# Replacements in a minibinder against a DUF3303 domain-containing protein

The target is a bacterial DUF3303 domain-containing protein.

Target sequence: MKYIISWTVPQSTFNAAVARFLETGGAPPKGVTMLGRWHGMDSRGFAVSESTDAKAMYEWVAQWADVLQLTVTPCVEDADAGAVMASLPRR

Starting binder sequence: DRKLLESQESYAETLQKSPMSREQKIAEFKILAVALQKAIKSPKLAPYKPEHEALYRKVKRILKELEG

Here is the predicted structure of the unmutated complex.
């Protein structure tokens, strides 16, 4: 399953978040494959990951929860979303 | 402690196989290299120093190959 992760970096924890990122590389835990990571210029960040292990995904979120405000969105692929939408009852 | 090394090992493997662009892989491996240098010097992580050093050498080799 793919996840979109977004976060904001609070001003009060910015230096701590930077230090931890430089110390760890932002490496996801075993069981999570990071497909991309982008640093927004507005104190936000975004990543896409893939995992079959929800506990590993929660572990990643928990590792950063003291210094970041994170939102994790489980996602479906376009093909699956399209199939579901096509199956919806008519108006 | 062991969790950090495990995560960095897994990350190096998944990043190598990733569909990311060559340029993005270089950037990510450089970030990981810096973190590994810090881990090698850390007293807290000293029991894993040989493993961190081995991973650092692997990452540097990969970077050399990617950068040409």
């Amino acid at each position: 399953m793919k996840y979109i992760i977004s976060w904001t970096v609070p001003q009060s924890t910015f230096n701590a978040a930077v230090a931890r990122f430089l110390e760890t590389g932002g490496a996801p835990p075993k069981g999570v494959t990071m497909l991309g990571r982008w640093h927004g210029m507005d104190s936000r960040g975004f990543a896409v990951s893939e995992s079959t292990d929800a506990k590993a995904m929660y572990e990643w979120v928990a590792q950063w929860a003291d210094v970041l405000q994170l939102t994790v969105t489980p996602c479906v692929e376009d093909a699956d979303a399209g199939a579901v939408m096509a199956s919806l009852p008519r108006r | 402690d062991r969790k950090l090394l495990e995560s960095q090992e897994s990350y190096a493997e998944t990043l190598q196989k990733s569909p990311m662009s060559r340029e993005q892989k270089i950037a990510e491996f450089k970030i990981l290299a810096v973190a590994l240098q810090k881990a090698i010097k850390s007293p807290k992580l000293a029991p894993y120093k040989p493993e961190h050093e081995a991973l650092y050498r692997k990452v540097k080799r990969i970077l050399k190959e990617l950068e040409g």

All structures and binding effects here come from computation, not from measurement.

1. With Thr14Asn in place, the starting design is predicted to be outperformed as a binder. In the binder's first helix, Thr14 rests against target Thr33. Asparagine keeps that contact and adds a hydrogen bond to the same residue, so its amide may be better placed to reach this target strand. The mutant becomes the running best.

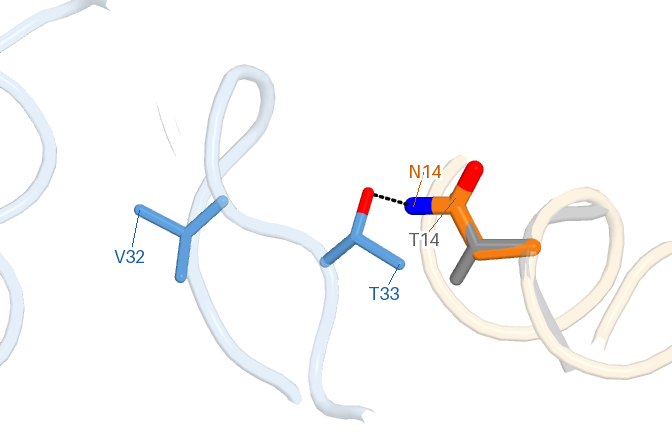
Thr14Asn, with the old side chain in gray, the new one in orange and target Val32 and Thr33 in blue. Dashes in these pictures mark polar contacts in a single prediction; a bond that most other predictions lack is treated as absent in the text.

2. For Ser7Arg, predicted binding to the target is far lower. Ser7, in the first helix, only grazes the target loop from Ala27 to Lys30. The mutant has no reliable bound arrangement, which suggests that a long, charged side chain does not fit so near the loop. Serine stays.

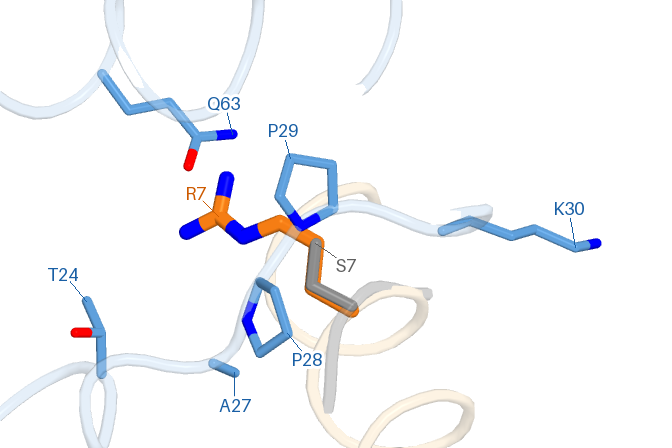
Ser7Arg beside the target stretch from Ala27 to Lys30.

3. With Glu28Arg, the modelled binder appears to hold the target much less tightly. Glu28, in the second helix, forms a salt bridge with target Arg37, whereas the mutant cannot be placed on the target with confidence. Reversing the charge probably turns attraction into repulsion, and glutamate is kept.

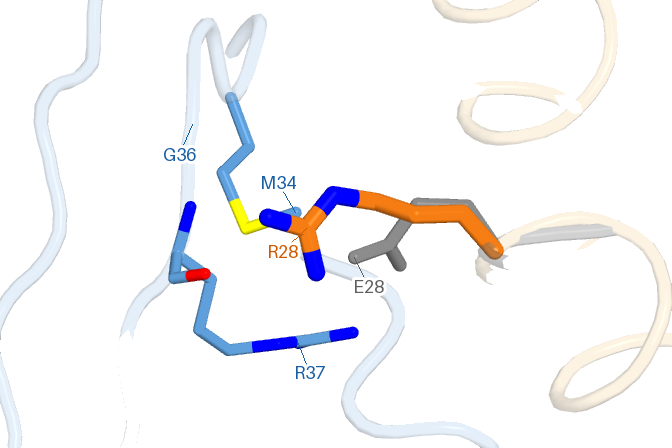
Glu28Arg laid onto the earlier design's pose, with target Met34, Gly36 and Arg37.

4. Prediction for the binder: Ser10Tyr makes it bind the target far worse. Ser10 lies in the first helix against target Lys30, and no dependable complex emerges with tyrosine. The bulky ring may crowd the target loop, much as suspected for arginine at binder position 7. The replacement is dropped.

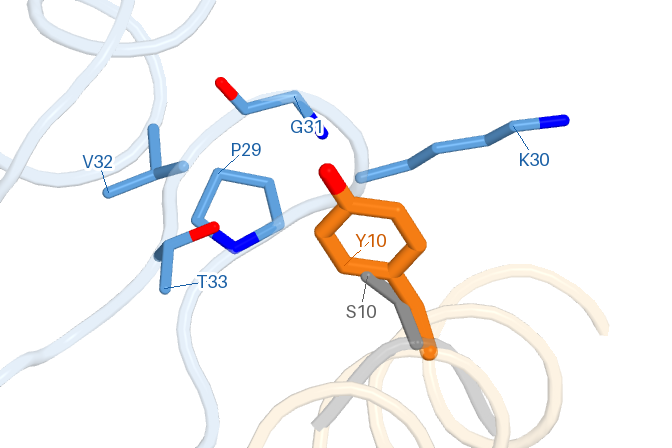
Ser10Tyr alongside target residues Pro29 to Thr33.

5. Once Lys3Ser is introduced, the computed interaction with the target persists essentially unaltered. Lys3, early in the first helix, makes a salt bridge with target Glu59, while serine finds no lasting partner. The bridge seems to contribute little, perhaps because water competes for both charges. The running best keeps lysine.

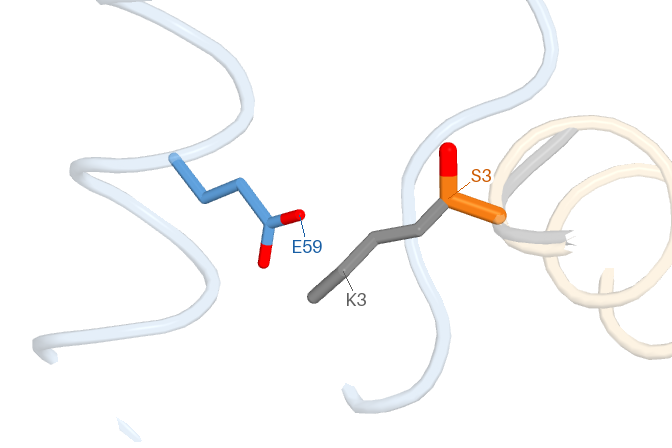
Lys3Ser shown with target Glu59.

6. The Tyr11His mutant is expected to bind much more strongly. Tyr11, in the first helix, sits against target Ala27, Pro28 and Met34 and hydrogen-bonds to target Arg37. Histidine gives up that bond but keeps the packing, and binder Glu28 gains contact with target Met34. A more compact ring plausibly covers the same patch while letting its neighbours settle closer. This mutant is the new running best.

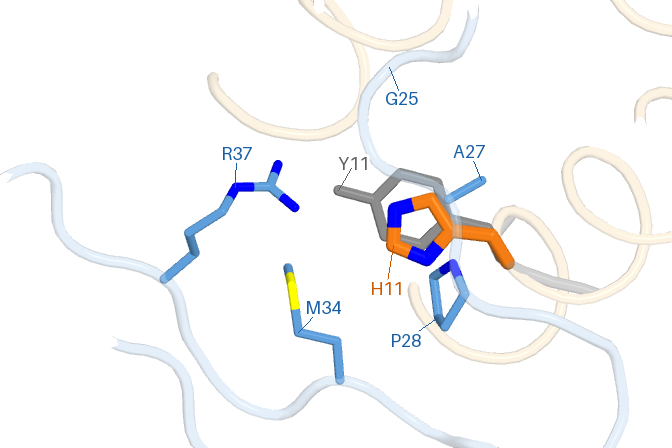
Tyr11His among target Ala27, Pro28, Met34 and Arg37.

7. If Ile31Leu goes ahead, the running best is predicted to be roughly matched. Ile31, in the second helix, touches target Phe21 and Gly25, and leucine retains only Phe21. Binder Ala35 gains contact with target Glu23, but binder Gln8 loses its hydrogen bond to the target Thr24 backbone, and binder His11 loses touch with target Met34. These shifts may offset each other or simply matter little. Isoleucine stays.

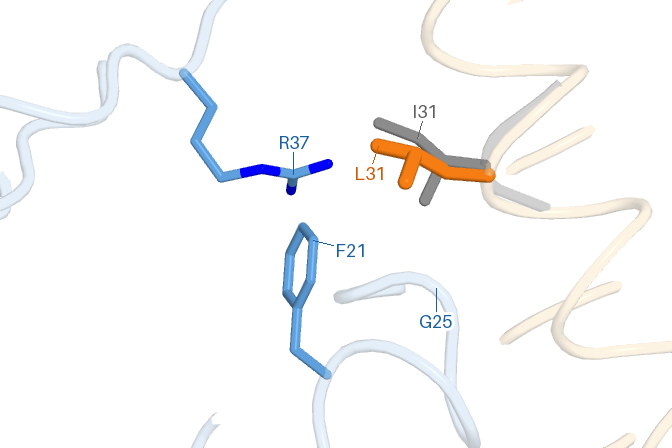
Ile31Leu near target Phe21, Gly25 and Arg37.

8. For Met20Val, computed binding is lower. From a binder loop, Met20 reaches Met34 and Leu35 on a target strand, while valine meets only Leu35. The shorter side chain probably cannot span this nonpolar surface, and methionine is retained.

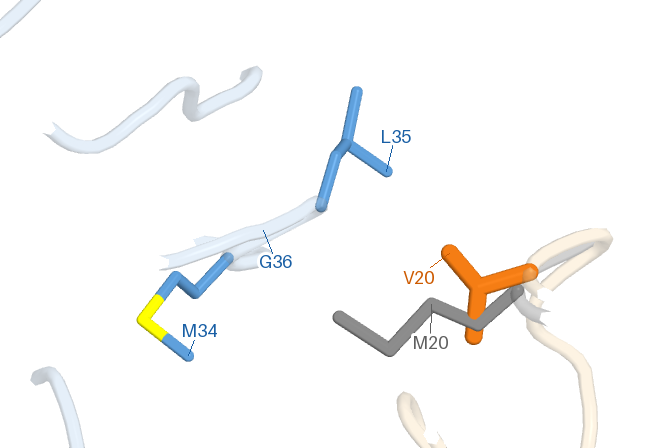
Met20Val beside target Met34, Leu35 and Gly36.

9. With Glu53Gln, the modelled binder appears to hold the target about as tightly. Neither side chain makes sustained contact with the target from this site in the third helix, which likely explains why removing the charge matters so little. The replacement is not carried forward.

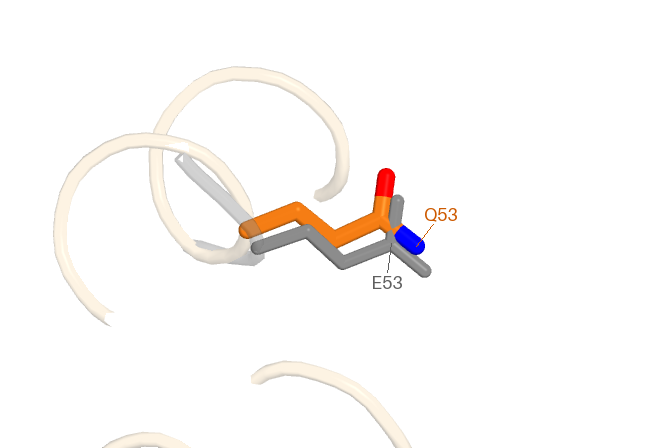
Glu53Gln, with no target residue close enough to draw.

10. Prediction for the binder: Met20Ile makes it bind the target worse. Like valine, isoleucine at this loop position keeps target Leu35 and loses target Met34. Hydrophobic character alone seems insufficient, since both replacements branch near the backbone and lack methionine's flexible reach. Met20 stays.

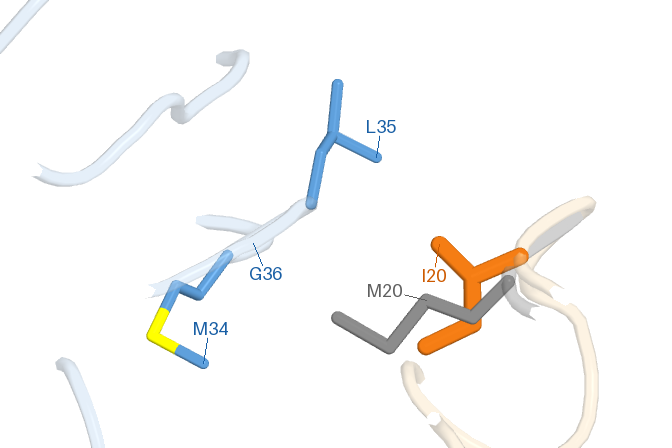
Met20Ile with target Met34, Leu35 and Gly36.

11. Once Ile31Arg is introduced, the predicted interaction weakens sharply. Isoleucine lies against target Phe21 and Gly25, but the mutant yields no trustworthy bound structure. Since leucine is tolerated, the likely trouble is a long, charged side chain on a nonpolar patch, possibly with repulsion from target Arg37. The running best is unchanged.

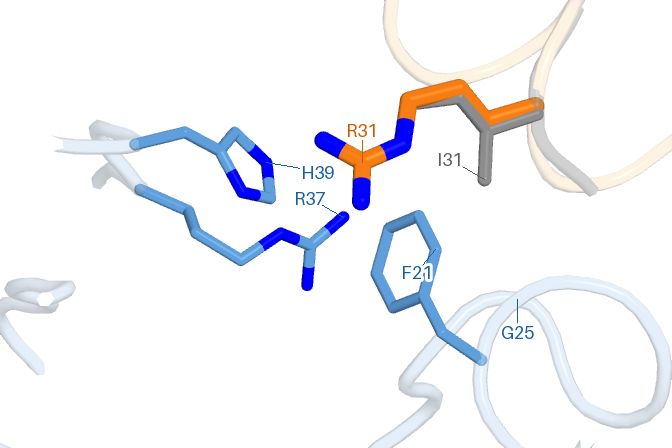
Ile31Arg laid onto the earlier design's pose, with target Phe21, Gly25, Arg37 and His39.

12. The His11Leu mutant is expected to bind less strongly. Histidine covers target Ala27, Pro28 and Met34, whereas leucine keeps only Ala27. Binder Ser7 now also leans on Ala27, but binder Glu28 loses its contact with target Met34. A flat ring apparently suits this surface better than a branched aliphatic group, and histidine is kept.

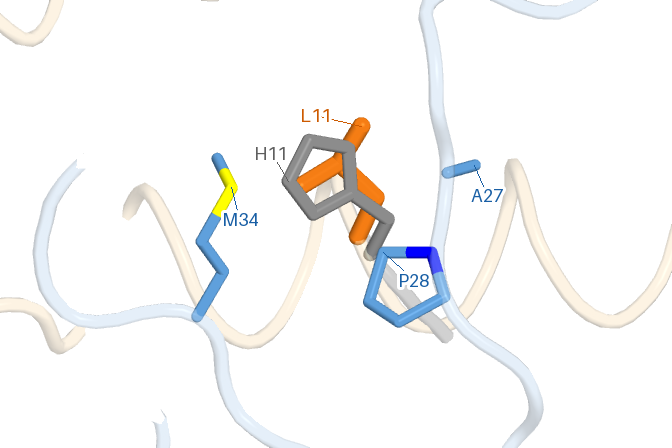
His11Leu next to target Ala27, Pro28 and Met34.

13. If His11Asp goes ahead, the running best is predicted to remain the better binder. Aspartate still touches target Ala27 and Pro28, but both it and binder Glu28 lose target Met34, and binder Gln8 loses its bond to the target Thr24 backbone. As with leucine, the missing ring may leave the patch poorly covered. The replacement is set aside.

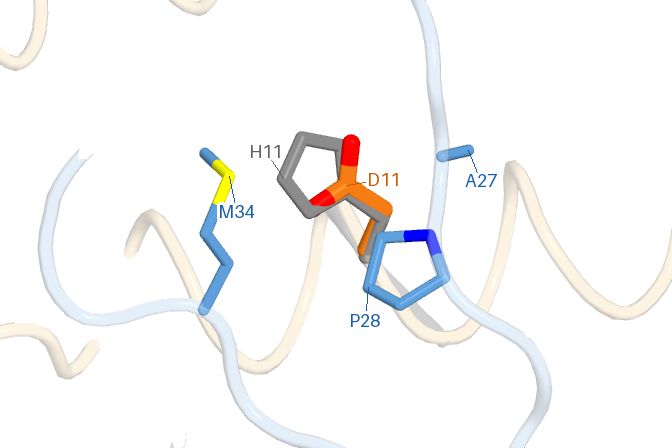
His11Asp with target Ala27, Pro28 and Met34.

14. For Pro50Lys, computed binding is about steady. Neither residue engages the target in a lasting way from the binder's third helix, so the added charge and freer backbone presumably go unfelt at the interface. Proline stays.

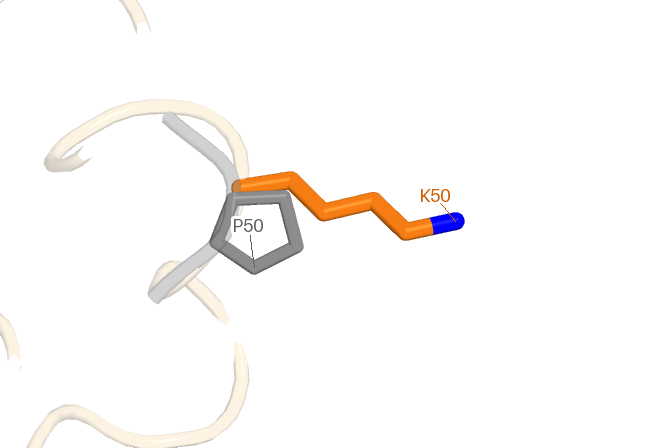
Pro50Lys, with no target residue near enough to be shown.

15. With Glu28Thr, the modelled binder appears to hold the target far less tightly. In the running best, Glu28 pairs with target Arg37 and rests against target Met34, while the mutant's placement is uncertain. Neutral threonine fares badly, as arginine does, which suggests that the acidic side chain itself is needed and that avoiding repulsion is not enough. Glutamate is retained.

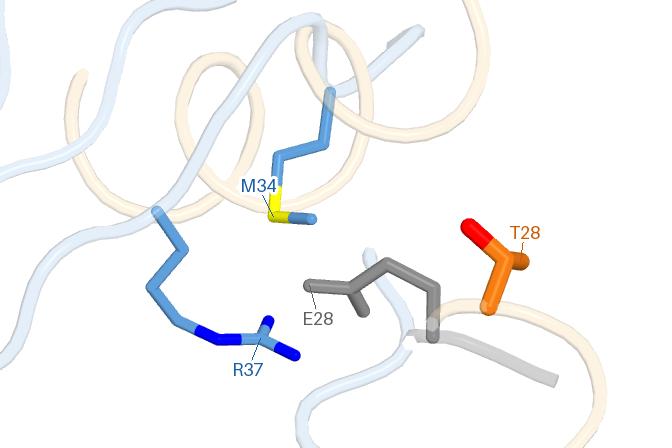
Glu28Thr laid onto the earlier design's pose, with target Met34 and Arg37.

16. Prediction for the binder: Gln8Met makes it bind the target better. Gln8, in the first helix, hydrogen-bonds to the backbone of target Thr24. Methionine loses that bond and only brushes target Thr24 and Ala27, so the contacts do not explain the gain. The replacement is carried forward.

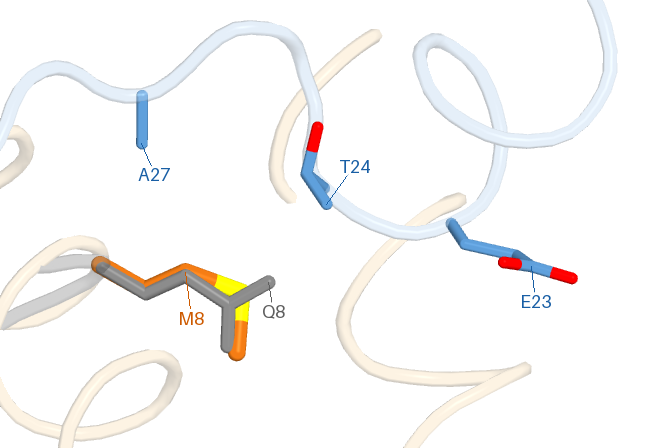
Gln8Met near target Glu23, Thr24 and Ala27.

The best design overall is Gln8Met + Tyr11His + Thr14Asn. It is predicted to bind far better than the starting design, and its interface is modelled with confidence.

Final binder sequence: DRKLLESMESHAENLQKSPMSREQKIAEFKILAVALQKAIKSPKLAPYKPEHEALYRKVKRILKELEG

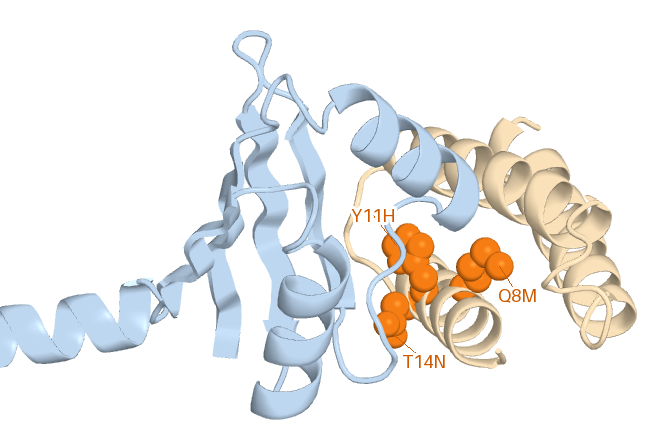
The whole final complex, with the target in pale blue, the binder in pale orange and the side chains from Gln8Met + Tyr11His + Thr14Asn as orange spheres.

Against this target, the predictions favor a binder that follows the stretch from Phe21 to Arg37 closely. In the binder's first helix, they prefer a compact histidine ring at position 11, over target Ala27, Pro28 and Met34. Position 14 does well with asparagine, which in the final design hydrogen-bonds to target Thr33 and the backbone of target Val32. Methionine is preferred to glutamine at position 8, for reasons that remain unclear.

Further along the binder, the predictions favor a long, flexible nonpolar side chain at position 20 to span target Met34 and Leu35, glutamate at 28 opposite target Arg37, and isoleucine or leucine at 31 against target Phe21. The replacements tried at binder positions 3, 50 and 53 make little computed difference. The choices predicted to weaken binding, and so best avoided, are bulky side chains at 7 and 10, leucine or aspartate in place of histidine at 11, valine or isoleucine at 20, loss of the acid at 28, and arginine at 31.